The binder covers a mostly helical surface of a carboxymuconolactone decarboxylase family protein from a Nitrospirota bacterium, where aliphatic side chains lie among glutamines and charged residues. The structures here are computed, not measured, and every effect on binding comes from a model's assessment of the interface.

Target sequence: MTQSPTSSPEMTSILEPIRRQLGFIPNLLDELKKNPAVLRTYLQGQQALASGMLSPREQQAVQLRVSVMNQCTYCQAAHRWLGKQVGLTGEEIQTIERGEVPPKDTDLAGVIHATSLLFERKGWLNPETLQMLERQGVSREKLYEIIAYIGLKTISNYINHVAHTPIDSQFTSSGSQV

The starting binder, with 64 residues and three helices: QELTEEEKRERRREAAELMQSVFDLVLRLAPKLGPEERKILFDFYVAIMDKIFENNPDLLYDFL

Predicted starting complex, target first:
Amino acid sequence: MTQSPTSSPEMTSILEPIRRQLGFIPNLLDELKKNPAVLRTYLQGQQALASGMLSPREQQAVQLRVSVMNQCTYCQAAHRWLGKQVGLTGEEIQTIERGEVPPKDTDLAGVIHATSLLFERKGWLNPETLQMLERQGVSREKLYEIIAYIGLKTISNYINHVAHTPIDSQFTSSGSQV
Amino acid sequence: QELTEEEKRERRREAAELMQSVFDLVLRLAPKLGPEERKILFDFYVAIMDKIFENNPDLLYDFL
């Protein structure tokens, strides 16, 4: 009958290291606290993927690309900001948002391409496409991590649509450097 | 004494796995504890997570 102690006050405590390190709690996480099972699903999935084969730059590129394709302006702003923290340039960010393959030798070209194809084709990639992506540096392991990010970002993207989550000023402040 | 790219990735993987373990432990234990024990648990949690983030700041970004 009663709610679990992890439903609200414990979820605030779970997020305390984030608040201490970032200086604020992103509005998405405040929204996810409304359902502790969803918050746990999202955070534990993200933490598991952090130890995978995608680099931090690749992780942010994938999440930004998914958020653009799912039309989530909140997550687009968040991942632009996070992308800068892991070394994405403004040019790389724009390329990701347009879904283009960067023109120079870059570690991101394969994962941007794979993300768009997986999303557009709902995972139906033929053998020739899989071979091409492998030549672009997208191993089967990375491909499956991209699929997992499509799933996880759809959770946050759709929740932001439902909640009309306001974009944190920290993600949109043009004069602010973090 | 420069770490290879593989060694850097392995160290980041180990830190991420530690973070996951601490997070999972706290989620599992907190509902089973009274208020005083929960405070002790969360103080430990915050201290460990702060240390993990100090040594691995890009893991902080995995919360979004």

The first step makes the binder mutations R13T and L27Q, and predicted affinity goes down. Thr13 keeps the arginine's contacts with the target's Ser51. Leu27, in helix 1, rests against the target's Ile14 and Arg40, whereas Gln27 hydrogen-bonds to Arg40 and leaves Ile14. An exposed hydrogen bond may be poor payment for hydrophobic contact, though either mutation could be responsible. The starting design remains the current lead.

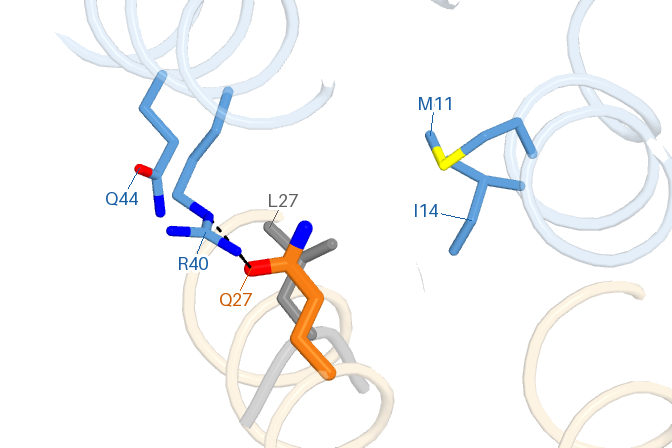
L27Q near the target's Ile14 and Arg40, with the old side chain gray, the new one orange and target residues blue. Dashes in these pictures mark polar contacts in a single prediction; a bond that most other predictions lack is treated as absent in the text.

With A16V and L64V, modelled binding improves. In helix 1, Val16 meets the target's Gln47 and Ser51, where alanine met Ala50 and Ser51. At the binder's C-terminus, Val64 keeps leucine's packing against the target's Pro26, Leu82 and Phe171, and its backbone hydrogen bonds to Tyr42 and Lys153. A compact hydrophobic side chain plausibly suits both sites. The pair becomes the current lead.

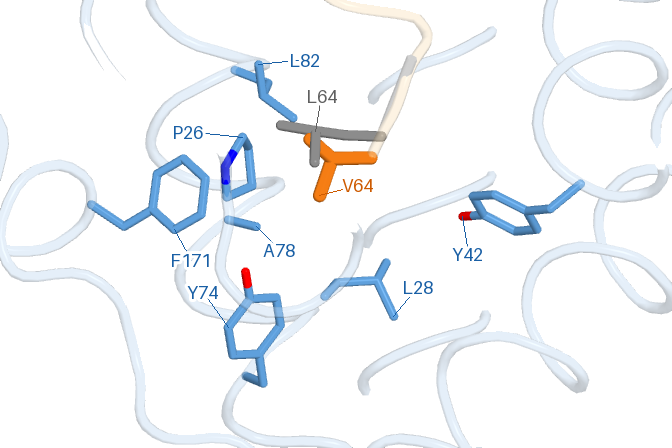
L64V among the target's Pro26, Tyr42, Leu82 and Phe171.

The predicted outcome for L60T and V64Y, against the current lead, is a loss. Thr60, in helix 3, gives up leucine's contacts with the target's Gln21 and Leu22. Tyr64 lies against the target's Ile18, having lost the valine's packing and backbone hydrogen bonds. The terminal pocket may be too small for tyrosine.

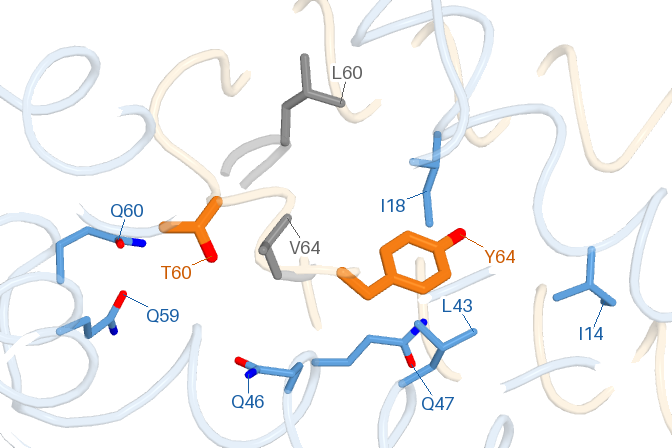
V64Y and L60T near the target's Ile18, Leu43 and Gln60, with the old binder laid onto the new pose.

The variant with D50G and L60Y is predicted to lower affinity. Asp50, in helix 2, forms a salt bridge with the target's Arg20 and a hydrogen bond to Gln21. Glycine can make neither and tends to destabilize helices. Tyr60 also finds no stable partner, so either mutation could explain the drop.

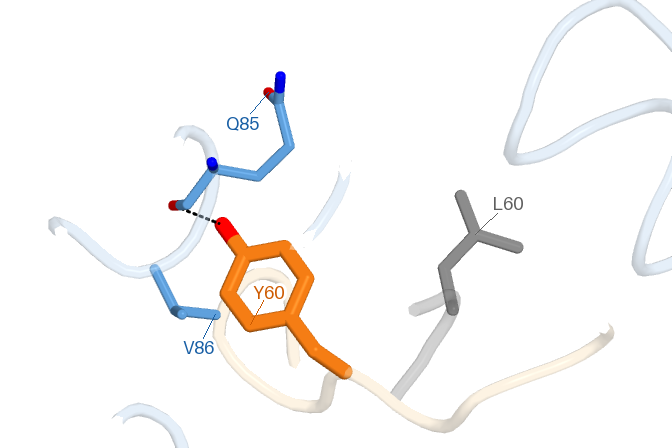
L60Y near the target's Gln85 and Val86, with the old binder laid onto the new pose.

R12W with R13Q seems, in the model, to hurt badly. Yet Trp12 still hydrogen-bonds to the backbone of the target's Ala50, and Gln13 still touches Ser51. Nearby, the binder's Arg9 leaves the target's Met53, and Val16 leaves Gln47. Helix 1 may sit less well without its arginines, but the contacts hardly explain so large a loss.

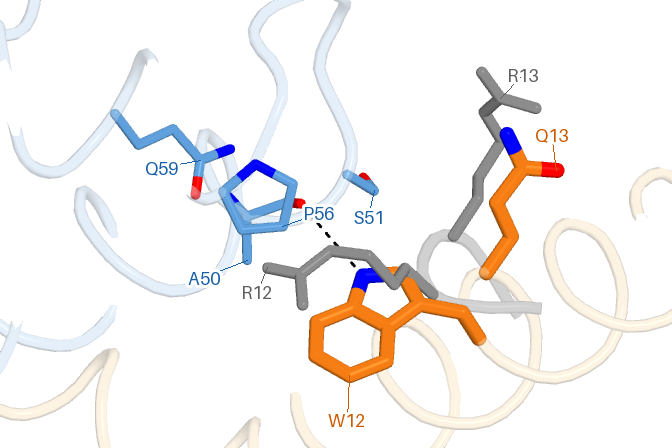
R12W and R13Q beside the target's Ala50, Ser51 and Pro56.

What K32W and L60T do to predicted binding is reduce it sharply. Position 32, in helix 1, has no lasting target contact as lysine or tryptophan. Thr60 again abandons the target's Gln21 and Leu22, only grazing the region around Pro56 and Val86. I suspect a polar side chain cannot hold helix 3 in place, although the tryptophan may contribute.

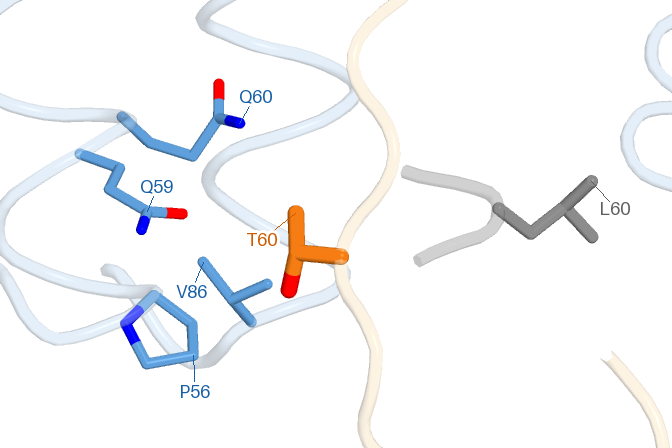
L60T near the target's Pro56, Gln59 and Val86, with the old binder laid onto the new pose.

Next come D24T and Y61H, and predicted affinity falls. Thr24, in helix 1, loses aspartate's salt bridge to the target's Arg40 and hydrogen bond to Gln44. His61, in helix 3, stays on the target's Leu82 and Gln85 but exchanges Trp81 for Val86. The smaller, more polar ring may cover this largely hydrophobic patch less well.

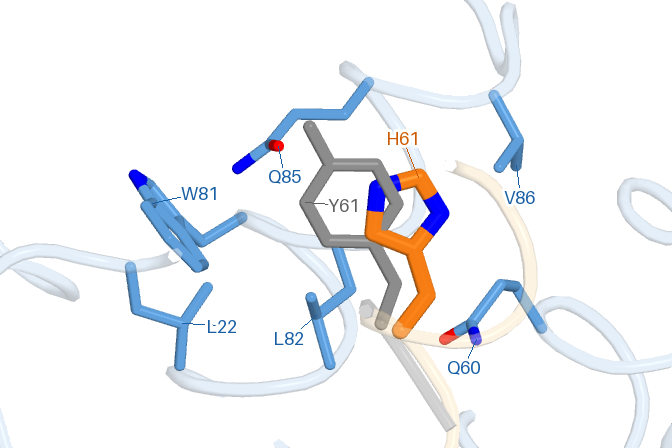
Y61H against the target's Trp81, Leu82, Gln85 and Val86.

As for R13K and D58E, modelled binding is essentially unaffected. Lys13 lies on the target's Ser51 as arginine did, and Glu58, in helix 3, settles against Pro56, which aspartate only brushed. Both mutations conserve charge, and the current lead stays.

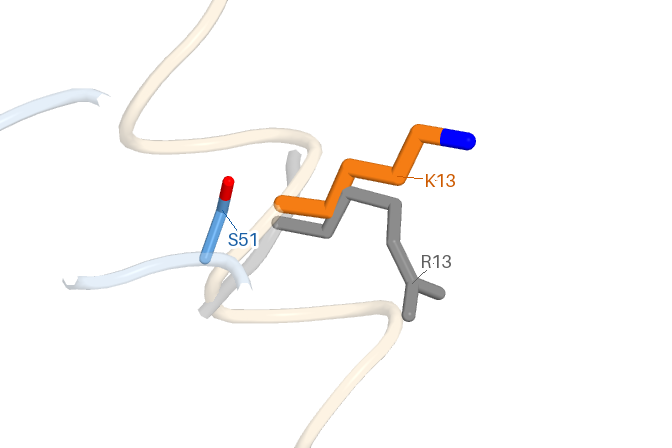
R13K beside the target's Ser51.

For L60I and D62S, the computed outcome is a gain. Ile60 keeps the target's Gln21 and Leu22 and also reaches Ile18, so its branched shape may fit this hydrophobic spot better. Ser62, also in helix 3, makes only glancing contacts where aspartate lay on the target's Ala50. Removing a charge from that uncharged surface could help too. Both mutations pass into the current lead.

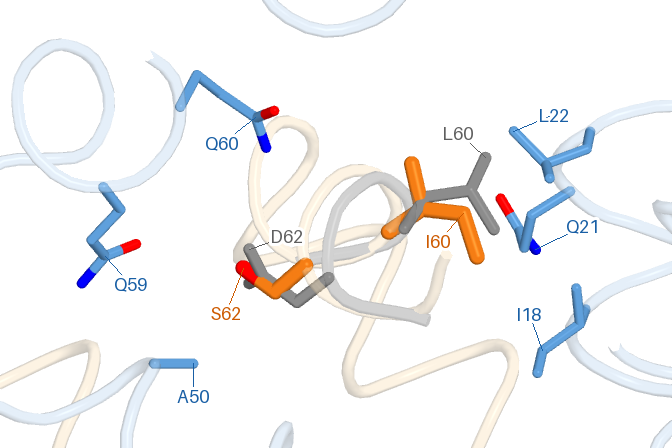
L60I and D62S with the target's Ile18, Gln21, Leu22 and Ala50.

The variant carrying D24N and D58E is predicted to preserve affinity. Asp24 has no persistent partner in the current lead, while Asn24 hydrogen-bonds to the target's Gln44. Glu58 just brushes the target's Pro56, as aspartate did Gln85. The charge at binder position 24 appears dispensable, and neither mutation is kept.

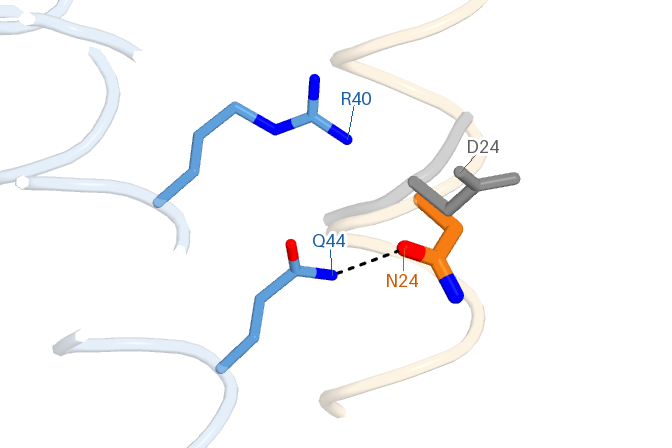
D24N near the target's Arg40 and Gln44.

F42I with F63Y appears to hurt predicted binding. Phe42, in helix 2, spans the target's Glu10, Ser13 and Ile14, but isoleucine reaches only Ser13. In the binder's tail, Tyr63 trades the target's Gln46 for Ile18 and Leu43 and adds a hydrogen bond to Gln47. The lost aromatic coverage at position 42 is the likelier cost.

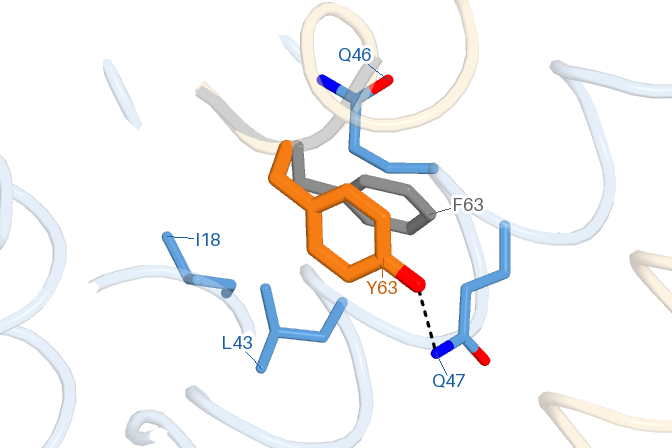
F63Y among the target's Ile18, Leu43, Gln46 and Gln47.

R13K and P35D do essentially nothing to modelled binding. Lysine again keeps the contact with the target's Ser51, and position 35, in helix 2, makes no lasting contact as proline or aspartate. The current lead is unchanged.

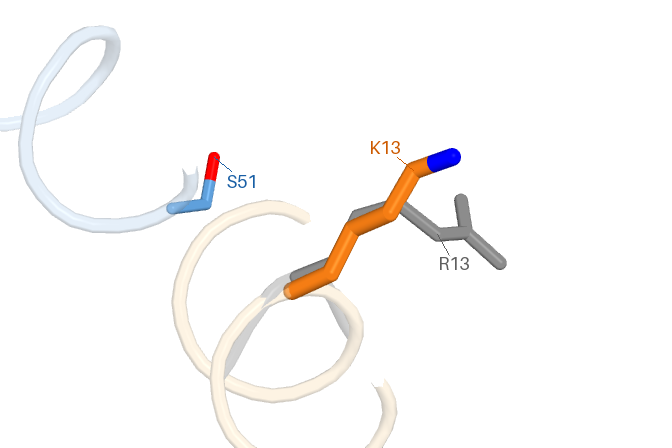
R13K next to the target's Ser51.

With R13M and Y45M, predicted affinity drops steeply. Met13 still touches the target's Ser51. Met45, in helix 2, still covers the target's Ile14 and Pro17 but lacks tyrosine's hydrogen bond to the Ile14 backbone, and the binder's Phe42 loses Ile14. That bond may position the helix. However, every variant without a positive charge at binder position 13 has fared worse, so the blame cannot be assigned.

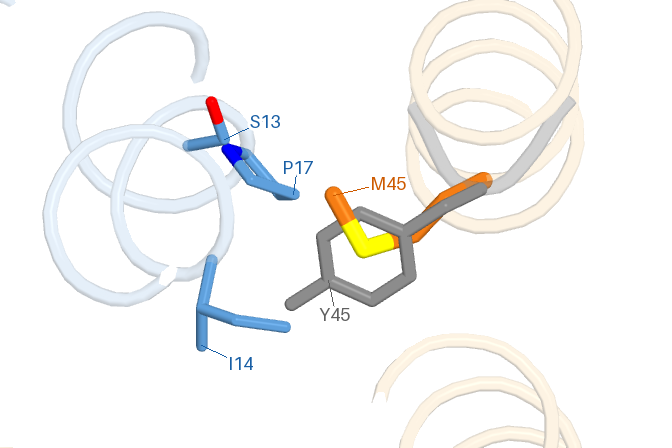
Y45M against the target's Ser13, Ile14 and Pro17.

In the case of F42A and M49W, modelled binding suffers. Ala42 loses all the phenylalanine's contacts. Trp49, further along helix 2, keeps the target's Pro17 and adds Gln47, apparently without compensating. As with isoleucine, this suggests position 42 needs a broad side chain.

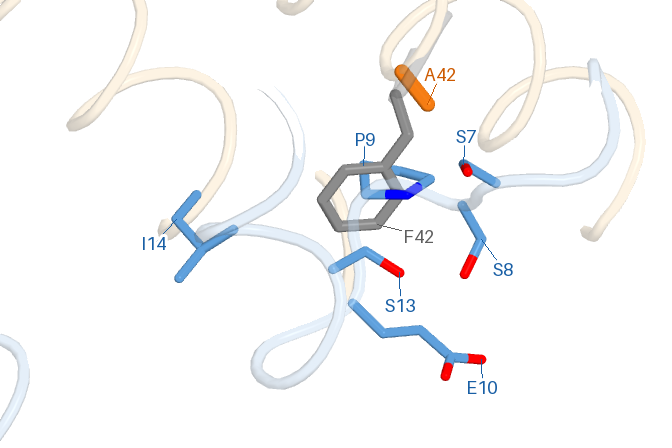
F42A facing the target's Glu10, Ser13 and Ile14.

The computed result for Q20T and Y61N is a loss. Thr20, in helix 1, only skims the target's Gln47, on which glutamine rested. Tyr61 now spreads over the target's Leu22, Trp81, Leu82, Gln85 and Val86, and of these asparagine keeps just Leu82. The binder's Val64 also leaves the target's Pro26 and Phe171, as though the tyrosine helps seat the tail.

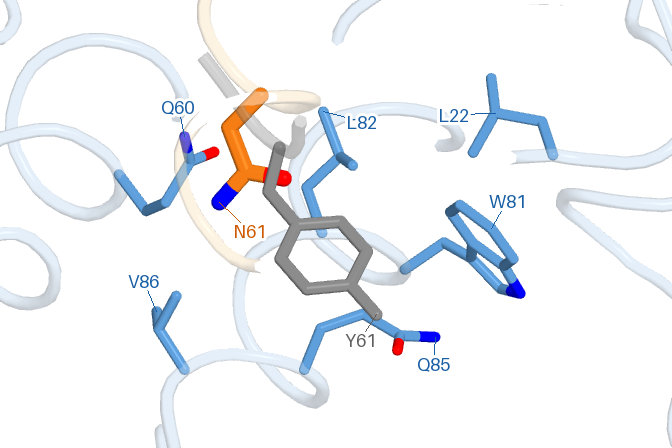
Y61N near the target's Leu22, Gln60, Trp81 and Leu82.

The R12K and D24P variant is classed as affinity-lowering in the prediction. Lys12 shifts from the target's Pro56 to Ser51, and Pro24 scarcely reaches Arg40. Proline probably distorts helix 1, which would fit the binder's Val16, Gln20 and Phe23 all losing contacts, but the lysine may share the cost.

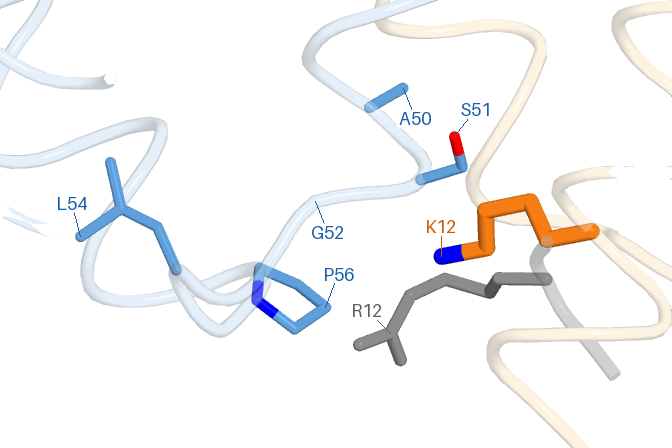
R12K near the target's Ser51 and Pro56.

I60W with Y61G seems to weaken modelled binding. Trp60 leaves the target's Ile18 and reaches Trp81 and Leu82, partly taking over the tyrosine's territory, while Gly61 only grazes Leu82. The binder's Val64 again loses the target's Pro26 and Phe171. Bulk next door apparently cannot replace Tyr61.

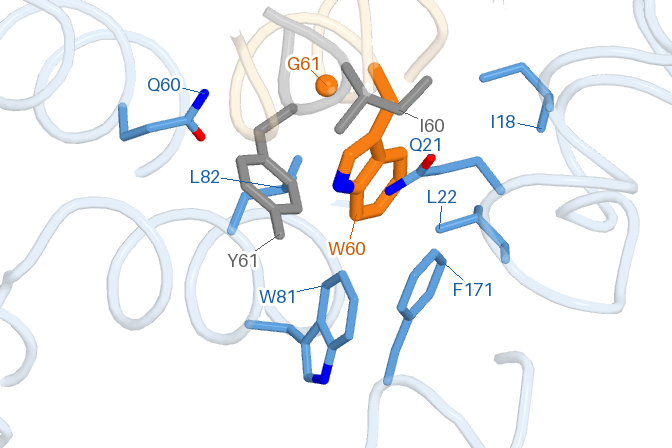
I60W and Y61G among the target's Ile18, Leu22, Trp81 and Leu82.

V46L and I60V leave predicted binding about where it was. Leu46, in helix 2, keeps the target's Glu16, Pro17 and Arg20, and Val60 keeps Ile18, Gln21 and Leu22. Both sites seem to tolerate modest changes in aliphatic size, and neither mutation is carried forward.

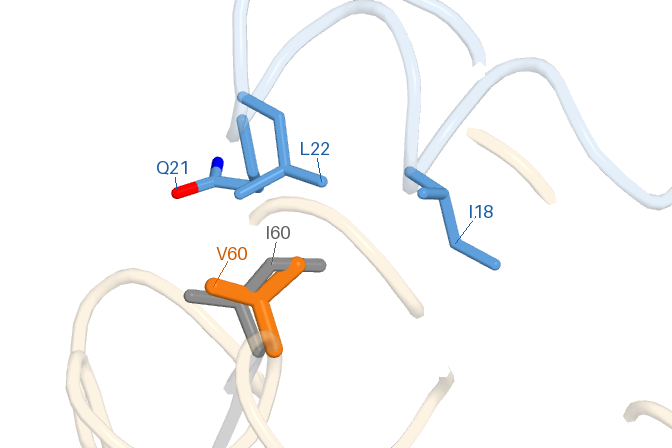
I60V against the target's Ile18, Gln21 and Leu22.

The best design overall carries A16V, L60I, D62S and L64V. It is predicted to bind far better than the start, with a confidently modelled interface.

Final sequence: QELTEEEKRERRREAVELMQSVFDLVLRLAPKLGPEERKILFDFYVAIMDKIFENNPDLIYSFV

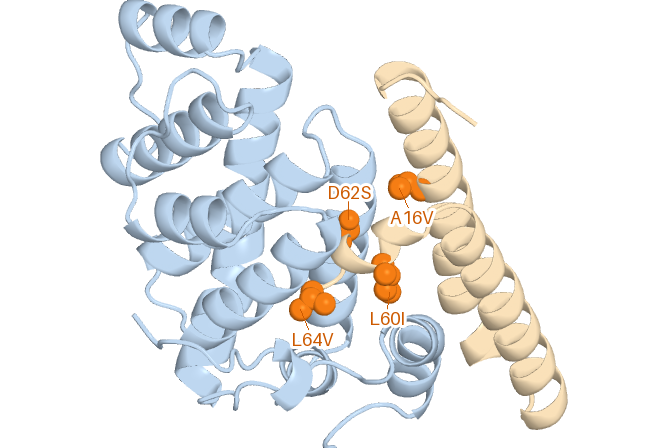
The final complex, with the target pale blue, the binder pale orange and the side chains that differ from the start as orange spheres.

Since the mutations came in pairs, what this target wants is partly inference. The predictions favor a branched aliphatic residue at binder position 60 against the target's Ile18 and Leu22, tyrosine at 61 over Trp81 and Leu82, and valine at 64 between Pro26 and Phe171, its backbone bonded to Tyr42 and Lys153. A small neutral serine suits binder position 62.

Along helix 2, they favor Phe42 and Tyr45 over the target's Ile14, with the tyrosine's hydrogen bond intact, and Asp50 opposite the target's Arg20. Along helix 1, they favor arginine at 12, a positive charge at 13, valine at 16, and Phe23 and Leu27 against the target's Ile14. They count against threonine or aromatics at binder position 60, tyrosine at 64, smaller side chains at 42, 45 or 61, and proline or glycine within the contacting helices.